Client: The target is a bacterial sugar phosphate isomerase/epimerase.

Target sequence: MATLPHPPAFGAHIFLWVERWRDDDAPRLLDRARGLGLSALEIAVGDDMTIDAPALRRRAEEAGVEIVLSPGGAWPADCDISADDPAHREKGVAWHARWIRAAGECGAVAYTGAIYGHPGTVLRRRPPADELPRTAENLRRLAGEAARAGLVLALEPMSRFRTHLVNTPEQAMRLIGMADHPALRVLFDTYHMMTEVRDFAAAARTLAPRLWGLHASESDRGVPGGGLVPWDALFRALAGAGMPPYVILECYNTALGNFALRRGLFRDLCPDGDDFVRHGLEFLRRHITGAGRQKSGSSPTSGGRKRLLRKLKRQ

Starting minibinder: MSAKAREFLFLVDYAVAAWDRGQITDYFYDVAGRAFDLYLELKPVTTNPKVLKNIERFEELIKKIKA

Structure prediction before any mutation:
Amino acid sequence: MATLPHPPAFGAHIFLWVERWRDDDAPRLLDRARGLGLSALEIAVGDDMTIDAPALRRRAEEAGVEIVLSPGGAWPADCDISADDPAHREKGVAWHARWIRAAGECGAVAYTGAIYGHPGTVLRRRPPADELPRTAENLRRLAGEAARAGLVLALEPMSRFRTHLVNTPEQAMRLIGMADHPALRVLFDTYHMMTEVRDFAAAARTLAPRLWGLHASESDRGVPGGGLVPWDALFRALAGAGMPPYVILECYNTALGNFALRRGLFRDLCPDGDDFVRHGLEFLRRHITGAGRQKSGSSPTSGGRKRLLRKLKRQ
Amino acid sequence: MSAKAREFLFLVDYAVAAWDRGQITDYFYDVAGRAFDLYLELKPVTTNPKVLKNIERFEELIKKIKA
């Protein structure tokens, strides 16, 4: 196989260290992420916190760390763009639009998650005929907000235990097709897909036209490697179909207590966020990029400008 | 509007905003490169006002990148 032309940016979710973002944590967590070889940090947002967006932008730029925002803090259940109640759908659109604007102000590259619904709300009934169409319309509205903010919306299919609405790659691509907006992308979560697909390689190929990133965790939601996730098949398929620009480690630090337990972490899968990243990156780099060719910690701009300028010159 | 035109509009919106934010990464340059491919395809044939506006925006961005 020929050398991959562009490795992904590696990131991590703040839940490896903290339950809730605080602006006072920014210097420590951004410097920590950079020191561990990460170039992106995913920050959970919600009603239980605020972000000083200009300050976060400046600090992230200084650290050389890109920001991703996702709803993961206090996200009201009636802020659900798919809900039966149209007032809840409108509240959901407004709620996500607020955070998409904040993402733009802090220089984030994406807003990600189960934005199509509300994770944890699982309606166990025959879906109404209009459920997907009304969801798609609201996603189109939010995608417009994202485009004006310079962001992608990366939708995350989740297990049947977290949502009834979008579980599989095919459902995600159908919903994106209905919404018909180029800002809509997909985040492939390797843990959530364990119960939803039979073939990770085929799933990757199905998602490839819109694939923005991976949430990379093992089949038990622990550090990648040694479990049931078919990493070799997945990355071989992605090498052929296109590696997504982002690969983000995700787990929940056991020190988060009830927060981690509510996510099913009854075993100690992440006792130390730094070790999780060290072992996870070692595994991912080995399986995605060749040994000795790794430019860990290098600026995201180290080769990109030269590649673009050569392309412009040839044309 | 064609799928290629829709993609071009998104890529230009993204790249201009990312440039203005100072978020200039290898991903940014890959996006600009893809936008350039679509620009070459669209510019000779398009009459769509939104596409024409974004061709102008993209040309301004390229000038900034070259400087």
């Amino acid at each position: 196989m020929a050398t991959l032309p562009h490795p992904p940016a590696f990131g991590a979710h703040i839940f490896l260290w903290v339950e809730r973002w605080r602006d006072d944590d920014a210097p420590r967590l951004l410097d920590r992420a950079r020191g561990l070889g990460l170039s992106a940090l995913e920050i959970a947002v919600g009603d239980d916190m605020t972000i000083d967006a200009p300050a976060l932008r400046r600090r992230a730029e200084e650290a050389g760390v890109e920001i991703v925002l996702s709803p993961g803090g206090a996200w009201p259940a009636d802020c659900d763009i798919s809900a039966d109640d149209p007032a809840h759908r409108e509240k959901g659109v407004a709620w996500h639009a607020r955070w998409i604007r904040a993402a733009g102000e802090c220089g984030a590259v994406a807003y990600t998650g189960a934005i199509y619904g509300h994770p944890g709300t699982v309606l166990r009934r025959r879906p109404p005929a209009d459920e997907l169409p009304r969801t798609a319309e609201n996603l189109r509205r939010l995608a417009g907000e994202a485009a004006r903010a310079g962001l992608v919306l990366a939708l995350e299919p989740m297990s049947r235990f977290r949502t009834h609405l979008v579980n599989t790659p095919e459902q995600a691509m159908r919903l994106i097709g209905m919404a018909d907006h180029p800002a809509l992308r997909v985040l492939f979560d390797t843990y959530h897909m364990m119960t939803e697909v039979r073939d990770f390689a085929a799933a990757a190929r199905t998602l490839a036209p819109r694939l923005w990133g991976l949430h990379a965790s093992e089949s038990d939601r622990g550090v990648p490697g040694g479990g049931l996730v078919p990493w070799d098949a997945l990355f071989r398929a992605l090498a052929g179909a296109g590696m997504p620009p982002y690969v983000i480690l995700e787990c929940y630090n056991t020190a988060l207590g009830n927060f981690a337990l509510r996510r099913g972490l009854f075993r100690d899968l992440c006792p130390d966020g730094d070790d999780f990243v060290r072992h996870g990156l070692e595994f991912l780099r080995r399986h995605i990029t060749g040994a000795g060719r790794q430019k860990s910690g290098s600026s995201p701009t180290s080769g990109g400008r030269k590649r673009l300028l050569r392309k412009l010159k040839r044309q | 509007m064609s799928a290629k035109a829709r993609e071009f509009l998104f890529l230009v919106d993204y790249a201009v905003a990312a440039w203005d934010r100072g978020q200039i990464t290898d991903y940014f340059y890959d996006v600009a490169g893809r936008a350039f491919d679509l620009y070459l395809e669209l510019k000779p044939v398009t009459t769509n006002p939104k596409v024409l506006k974004n061709i102008e925006r993209f040309e301004e961005l390229i000038k900034k990148i070259k400087a």

Consultant: All structures and effects on binding here are predictions, with no experiment behind them.

Client: What happens in the first trial, with Q23A in the binder?

Consultant: It performs about like the starting design in silico. Q23 sits in a loop, only grazing target E66, I67, G107 and V109, so its amide may contribute little. The variant's placement is uncertain, and the substitution is not kept.

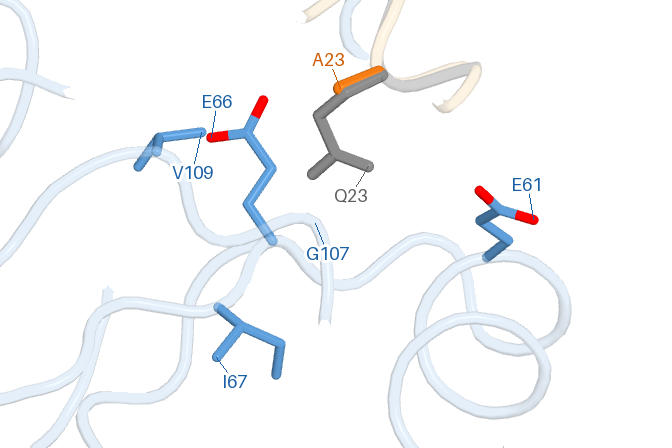
Q23A overlaid on the earlier pose near target E66, G107 and V109, with the old side chain gray, the new orange and target residues blue. The close-ups each come from a single predicted structure, whose polar contacts are dashed; only those that persist from model to model count as bonds in the text.

Client: And D13H with R21E?

Consultant: The pair comes out roughly level in silico and is left behind. In helix 1, D13 skims target A147 and G150, while R21 rests against target G107 and the like-charged R57. Glutamate might relieve that repulsion, but no net benefit appears, and the new contacts are unresolved.

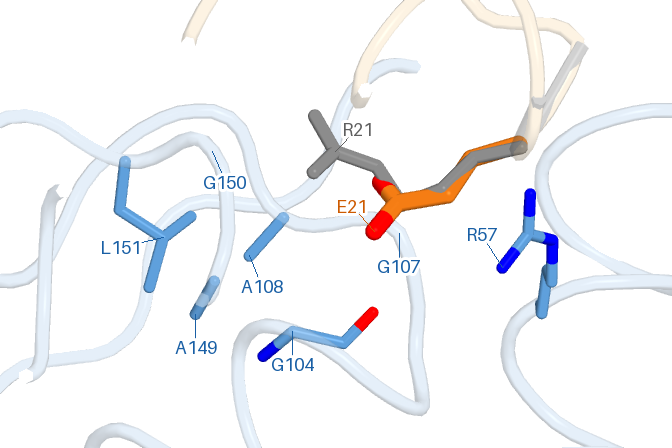
R21E overlaid on the earlier pose, beside target R57, G107 and G150.

Client: What about Y29K?

Consultant: It underperforms in silico. Y29, in helix 2, lies against target T301, G304, R305 and L308. The variant cannot be placed reliably, but a flexible, charged lysine probably replaces that broad ring poorly.

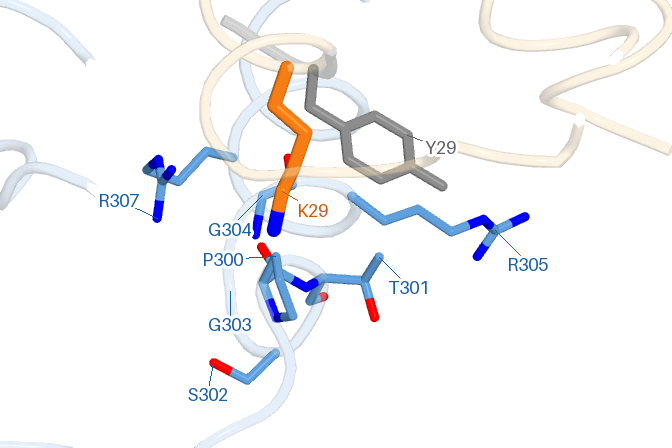
Y29K superimposed on the earlier pose, near target T301, G304 and R305.

Client: How do R6K and R21I fare together?

Consultant: Little changes in silico, so the starting design stays. R6, in helix 1, forms a salt bridge with target D180 and touches P182. Lysine keeps that positive charge, while isoleucine removes the one near target R57, but their contacts are uncertain.

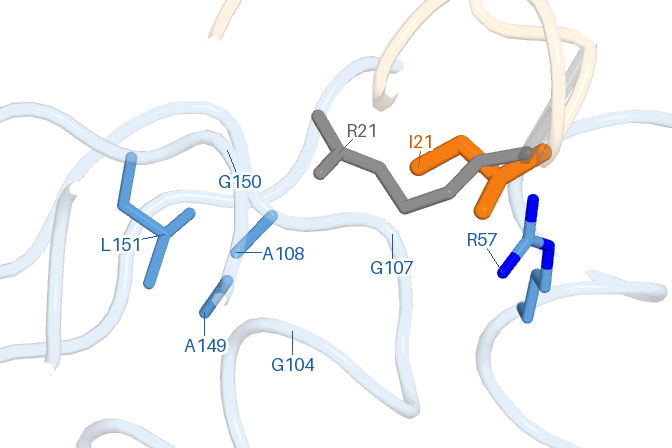
R21I overlaid on the earlier pose, with target R57, G107 and G150.

Client: What does A18M with D30S do?

Consultant: It outperforms the starting design in silico and becomes the best design so far. Position 18, in helix 1, has no stable target contact before or after. In helix 2, serine gives up D30's hydrogen bond to target H6 and salt bridge with R307. Binder D26 and A32 also lose packing, but binder Y14 gains a hydrogen bond to the target's V109 backbone and settles against G150 and L151. That may outweigh the losses, though neither substitution can be credited alone.

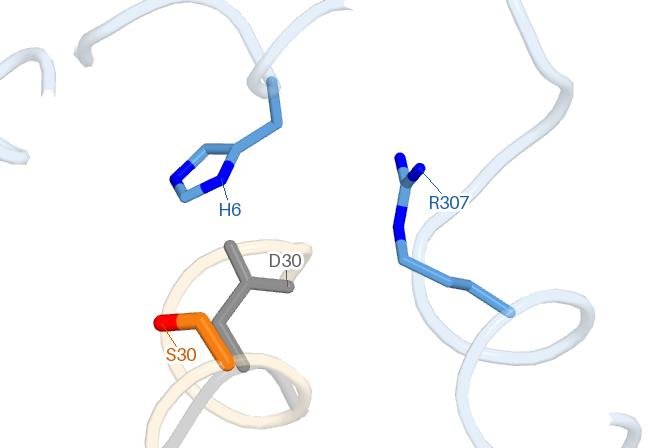
D30S with target H6 and R307.

Client: What if the binder's own R57 changes, as R57K?

Consultant: That outperforms the best design so far by a wide margin in silico and is carried forward. Neither residue at this helix 3 position makes lasting contact with the target. Binder R6 gains a hydrogen bond to the backbone of target D180, but the contacts do not explain so large an effect.

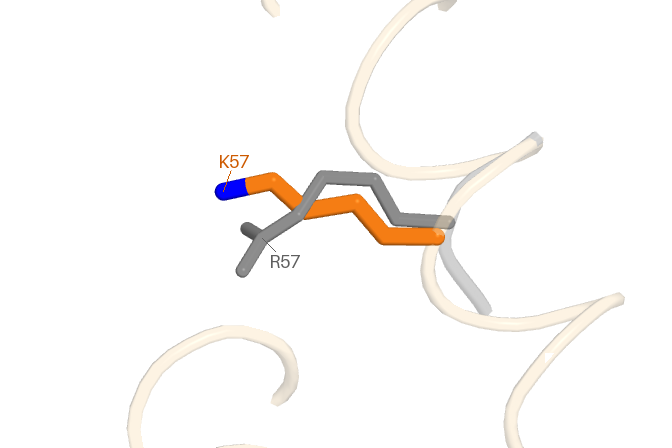
Binder substitution R57K, with no target residue near enough to draw.

Client: How about G33N with F36M?

Consultant: The result is a near tie in silico, and neither is kept. In helix 2, G33 only brushes the target, whereas asparagine hydrogen-bonds to target K311 and the G304 and L308 backbones. Methionine retains F36's packing against target K311 and L312 but trades Q315 for L308. Elsewhere the binder gains some packing, yet I62 and K66 leave target L312 and D26 loses its bond to target G304. These changes may cancel out.

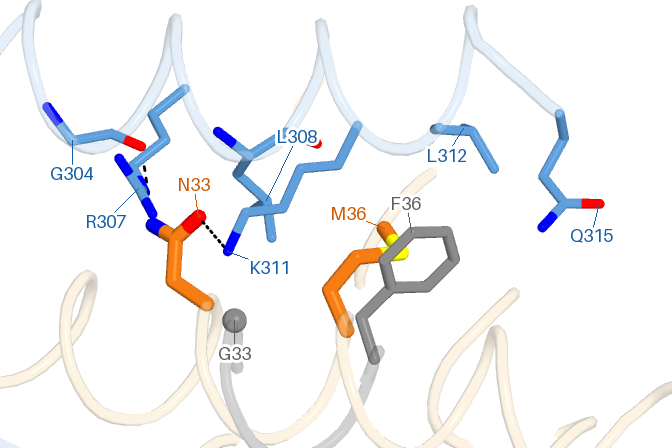
G33N and F36M among target G304, L308, K311, L312 and Q315.

Client: And R21E with I65F?

Consultant: This variant underperforms badly in silico. In the best design so far, R21 hydrogen-bonds to the target's G150 backbone, while I65, in helix 3, nestles against target L308 and bonds through its backbone to R305. No dependable pose emerges. Since R21E is tolerated in an earlier pair, the bulky phenylalanine is a suspect, but that pair has a different background.

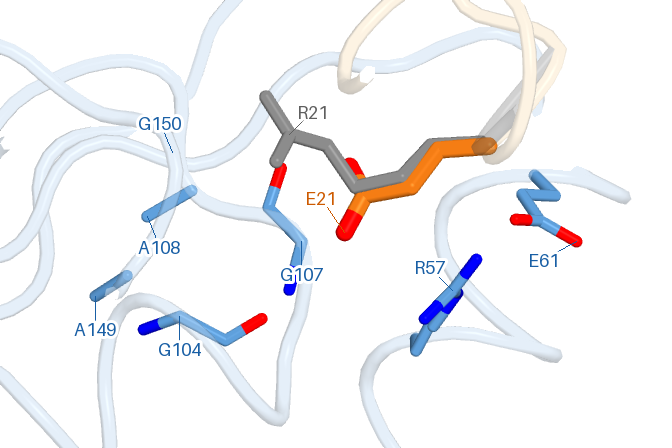
R21E superimposed on the earlier pose, near target R57, E61, G107 and G150.

Client: What comes of R21N with F36Y?

Consultant: It underperforms by a large margin in silico. Asparagine may be too short for R21's contacts with target R57, G107 and G150, and tyrosine adds a polar hydroxyl where F36 meets target K311, L312 and Q315. With the binding geometry uncertain, either or both could be responsible.

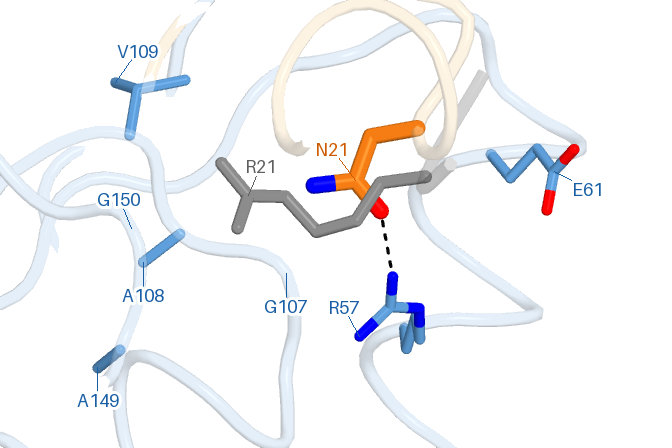
R21N beside target R57, G107 and G150.

Client: What about L40H?

Consultant: In silico, it heavily underperforms the best design so far. L40, in helix 2, leans on target Q315. Histidine fails to hold that contact, and binder D26 loses its hydrogen bond to the target's G304 backbone. The more polar ring seems ill suited to this packing role.

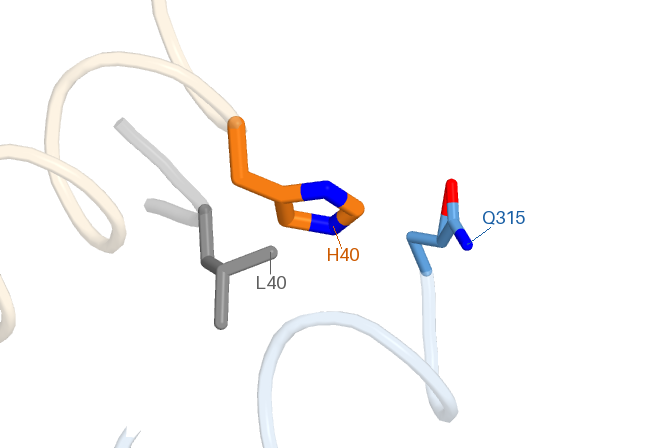
L40H with target Q315.

Client: And L40F?

Consultant: It roughly matches leucine in silico, and L40 stays. Phenylalanine preserves the contact with target Q315, although binder K66 slips off target L312. Set beside histidine, this suggests that a ring is acceptable here if it is hydrophobic.

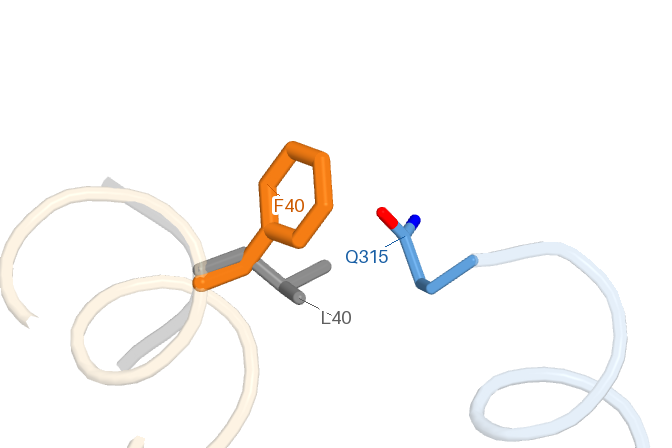
L40F with target Q315.

Client: How does the trial of Q23T with G33W go?

Consultant: The pair underperforms in silico. Q23 by now hydrogen-bonds to the target's G107 backbone, and the shorter threonine scarcely reaches that residue. Tryptophan spreads across target L4, R307, L308 and K311, so added packing does not guarantee a better prediction. The lost bond or the new bulk could be the cost.

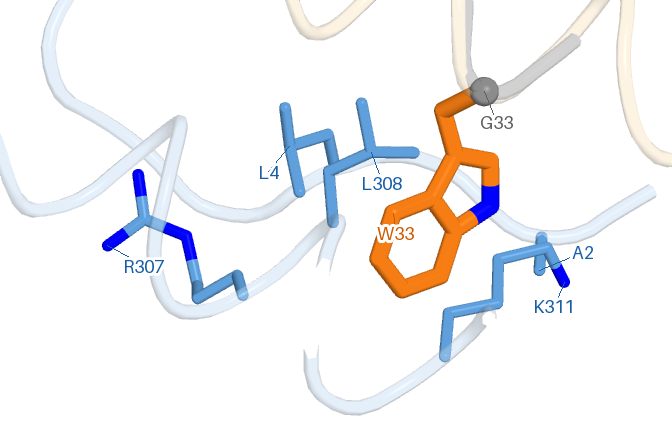
G33W among target L4, R307, L308 and K311.

Client: What happens with S30D and R34D?

Consultant: Together they outperform the best design so far in silico, and both are kept. Unlike serine, the restored D30 touches target L4, hydrogen-bonds to H6 and pairs with R307. Also in helix 2, R34 has no stable contact, and D34 just grazes target M1. Binder E7 gains a salt bridge with target R210, binder K66 exchanges target L312 for a bond to R305, and D26 loses its bond to target G304. Extra negative charge plausibly suits the target's basic C-terminal helix, but D30's share is unclear, since an earlier gain accompanies its removal.

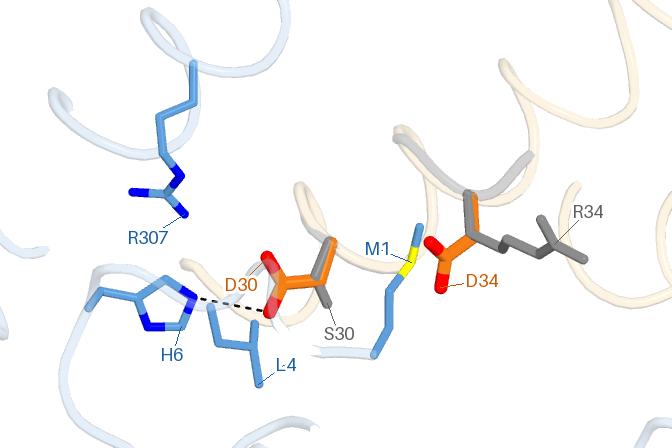
S30D and R34D with target M1, L4, H6 and R307.

Client: What about Y14V with L40Y?

Consultant: That combination underperforms in silico. Y14, in helix 1, bonds to the target's V109 backbone and covers G150, L151 and V152. Valine retains only G150, and binder R21 loses its bond to that residue. Y40 still meets target Q315, so position 14 is the likelier cause, though it is not isolated.

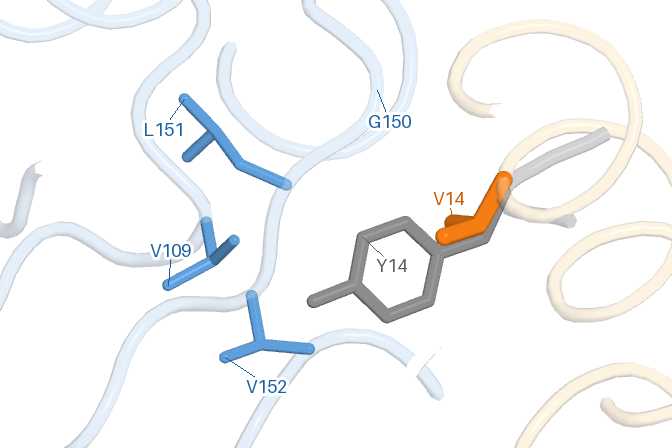
Y14V beside target V109, G150, L151 and V152.

Client: And Y14K with L40I?

Consultant: It underperforms severely in silico. Lysine puts a charge where Y14 covers a largely nonpolar target patch, and isoleucine changes the shape facing target Q315. Either could matter, and the variant's pose is too uncertain to say more.

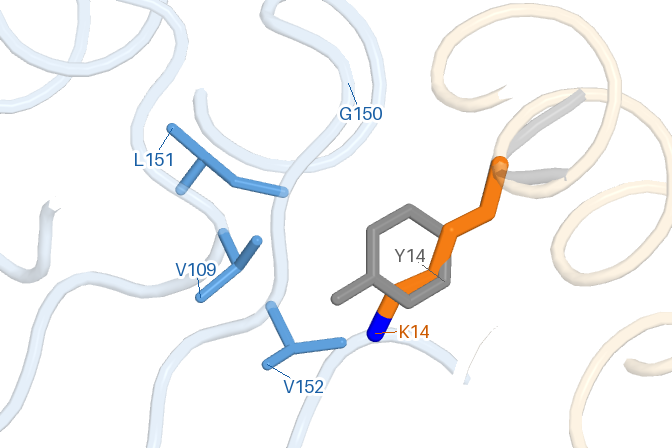
Y14K overlaid on the earlier pose, near target V109, G150, L151 and V152.

Client: Which design is best overall?

Consultant: The one carrying A18M, R34D and R57K, with D30 restored. It far outperforms the start in silico and has a confidently predicted interface, although none of the three new side chains makes firm target contact.

Final sequence: MSAKAREFLFLVDYAVAMWDRGQITDYFYDVAGDAFDLYLELKPVTTNPKVLKNIEKFEELIKKIKA

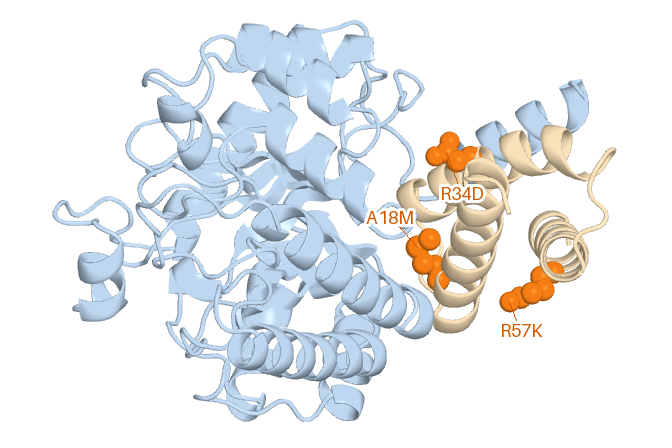
The final complex, with the target pale blue, the binder pale orange and side chains that differ from the start as orange spheres.

Client: So what does this target want from a binder?

Consultant: In and just after helix 1, the predictions favor aromatic F10 and Y14 around target V152, with R6 paired to target D180 and E7 to target R185 and R210. The long polar R21 and Q23 reach the target's backbone, though both tolerate early substitutions.

Along the target's C-terminal helix, they favor aromatic or hydrophobic side chains at binder Y29, F36, L40, I62 and I65. Acidic residues complement that packing, with binder D26 and D30 facing target R307, and binder D37 facing target K311. Away from the interface, lysine is preferred to arginine at binder position 57, for unclear reasons.

The predictions argue against lysine at binder position 29 and histidine at 40. Less certainly, because the evidence comes from pairs, they also discourage removing the ring at 14, adding bulk through G33W or I65F, and combining R21N with F36Y.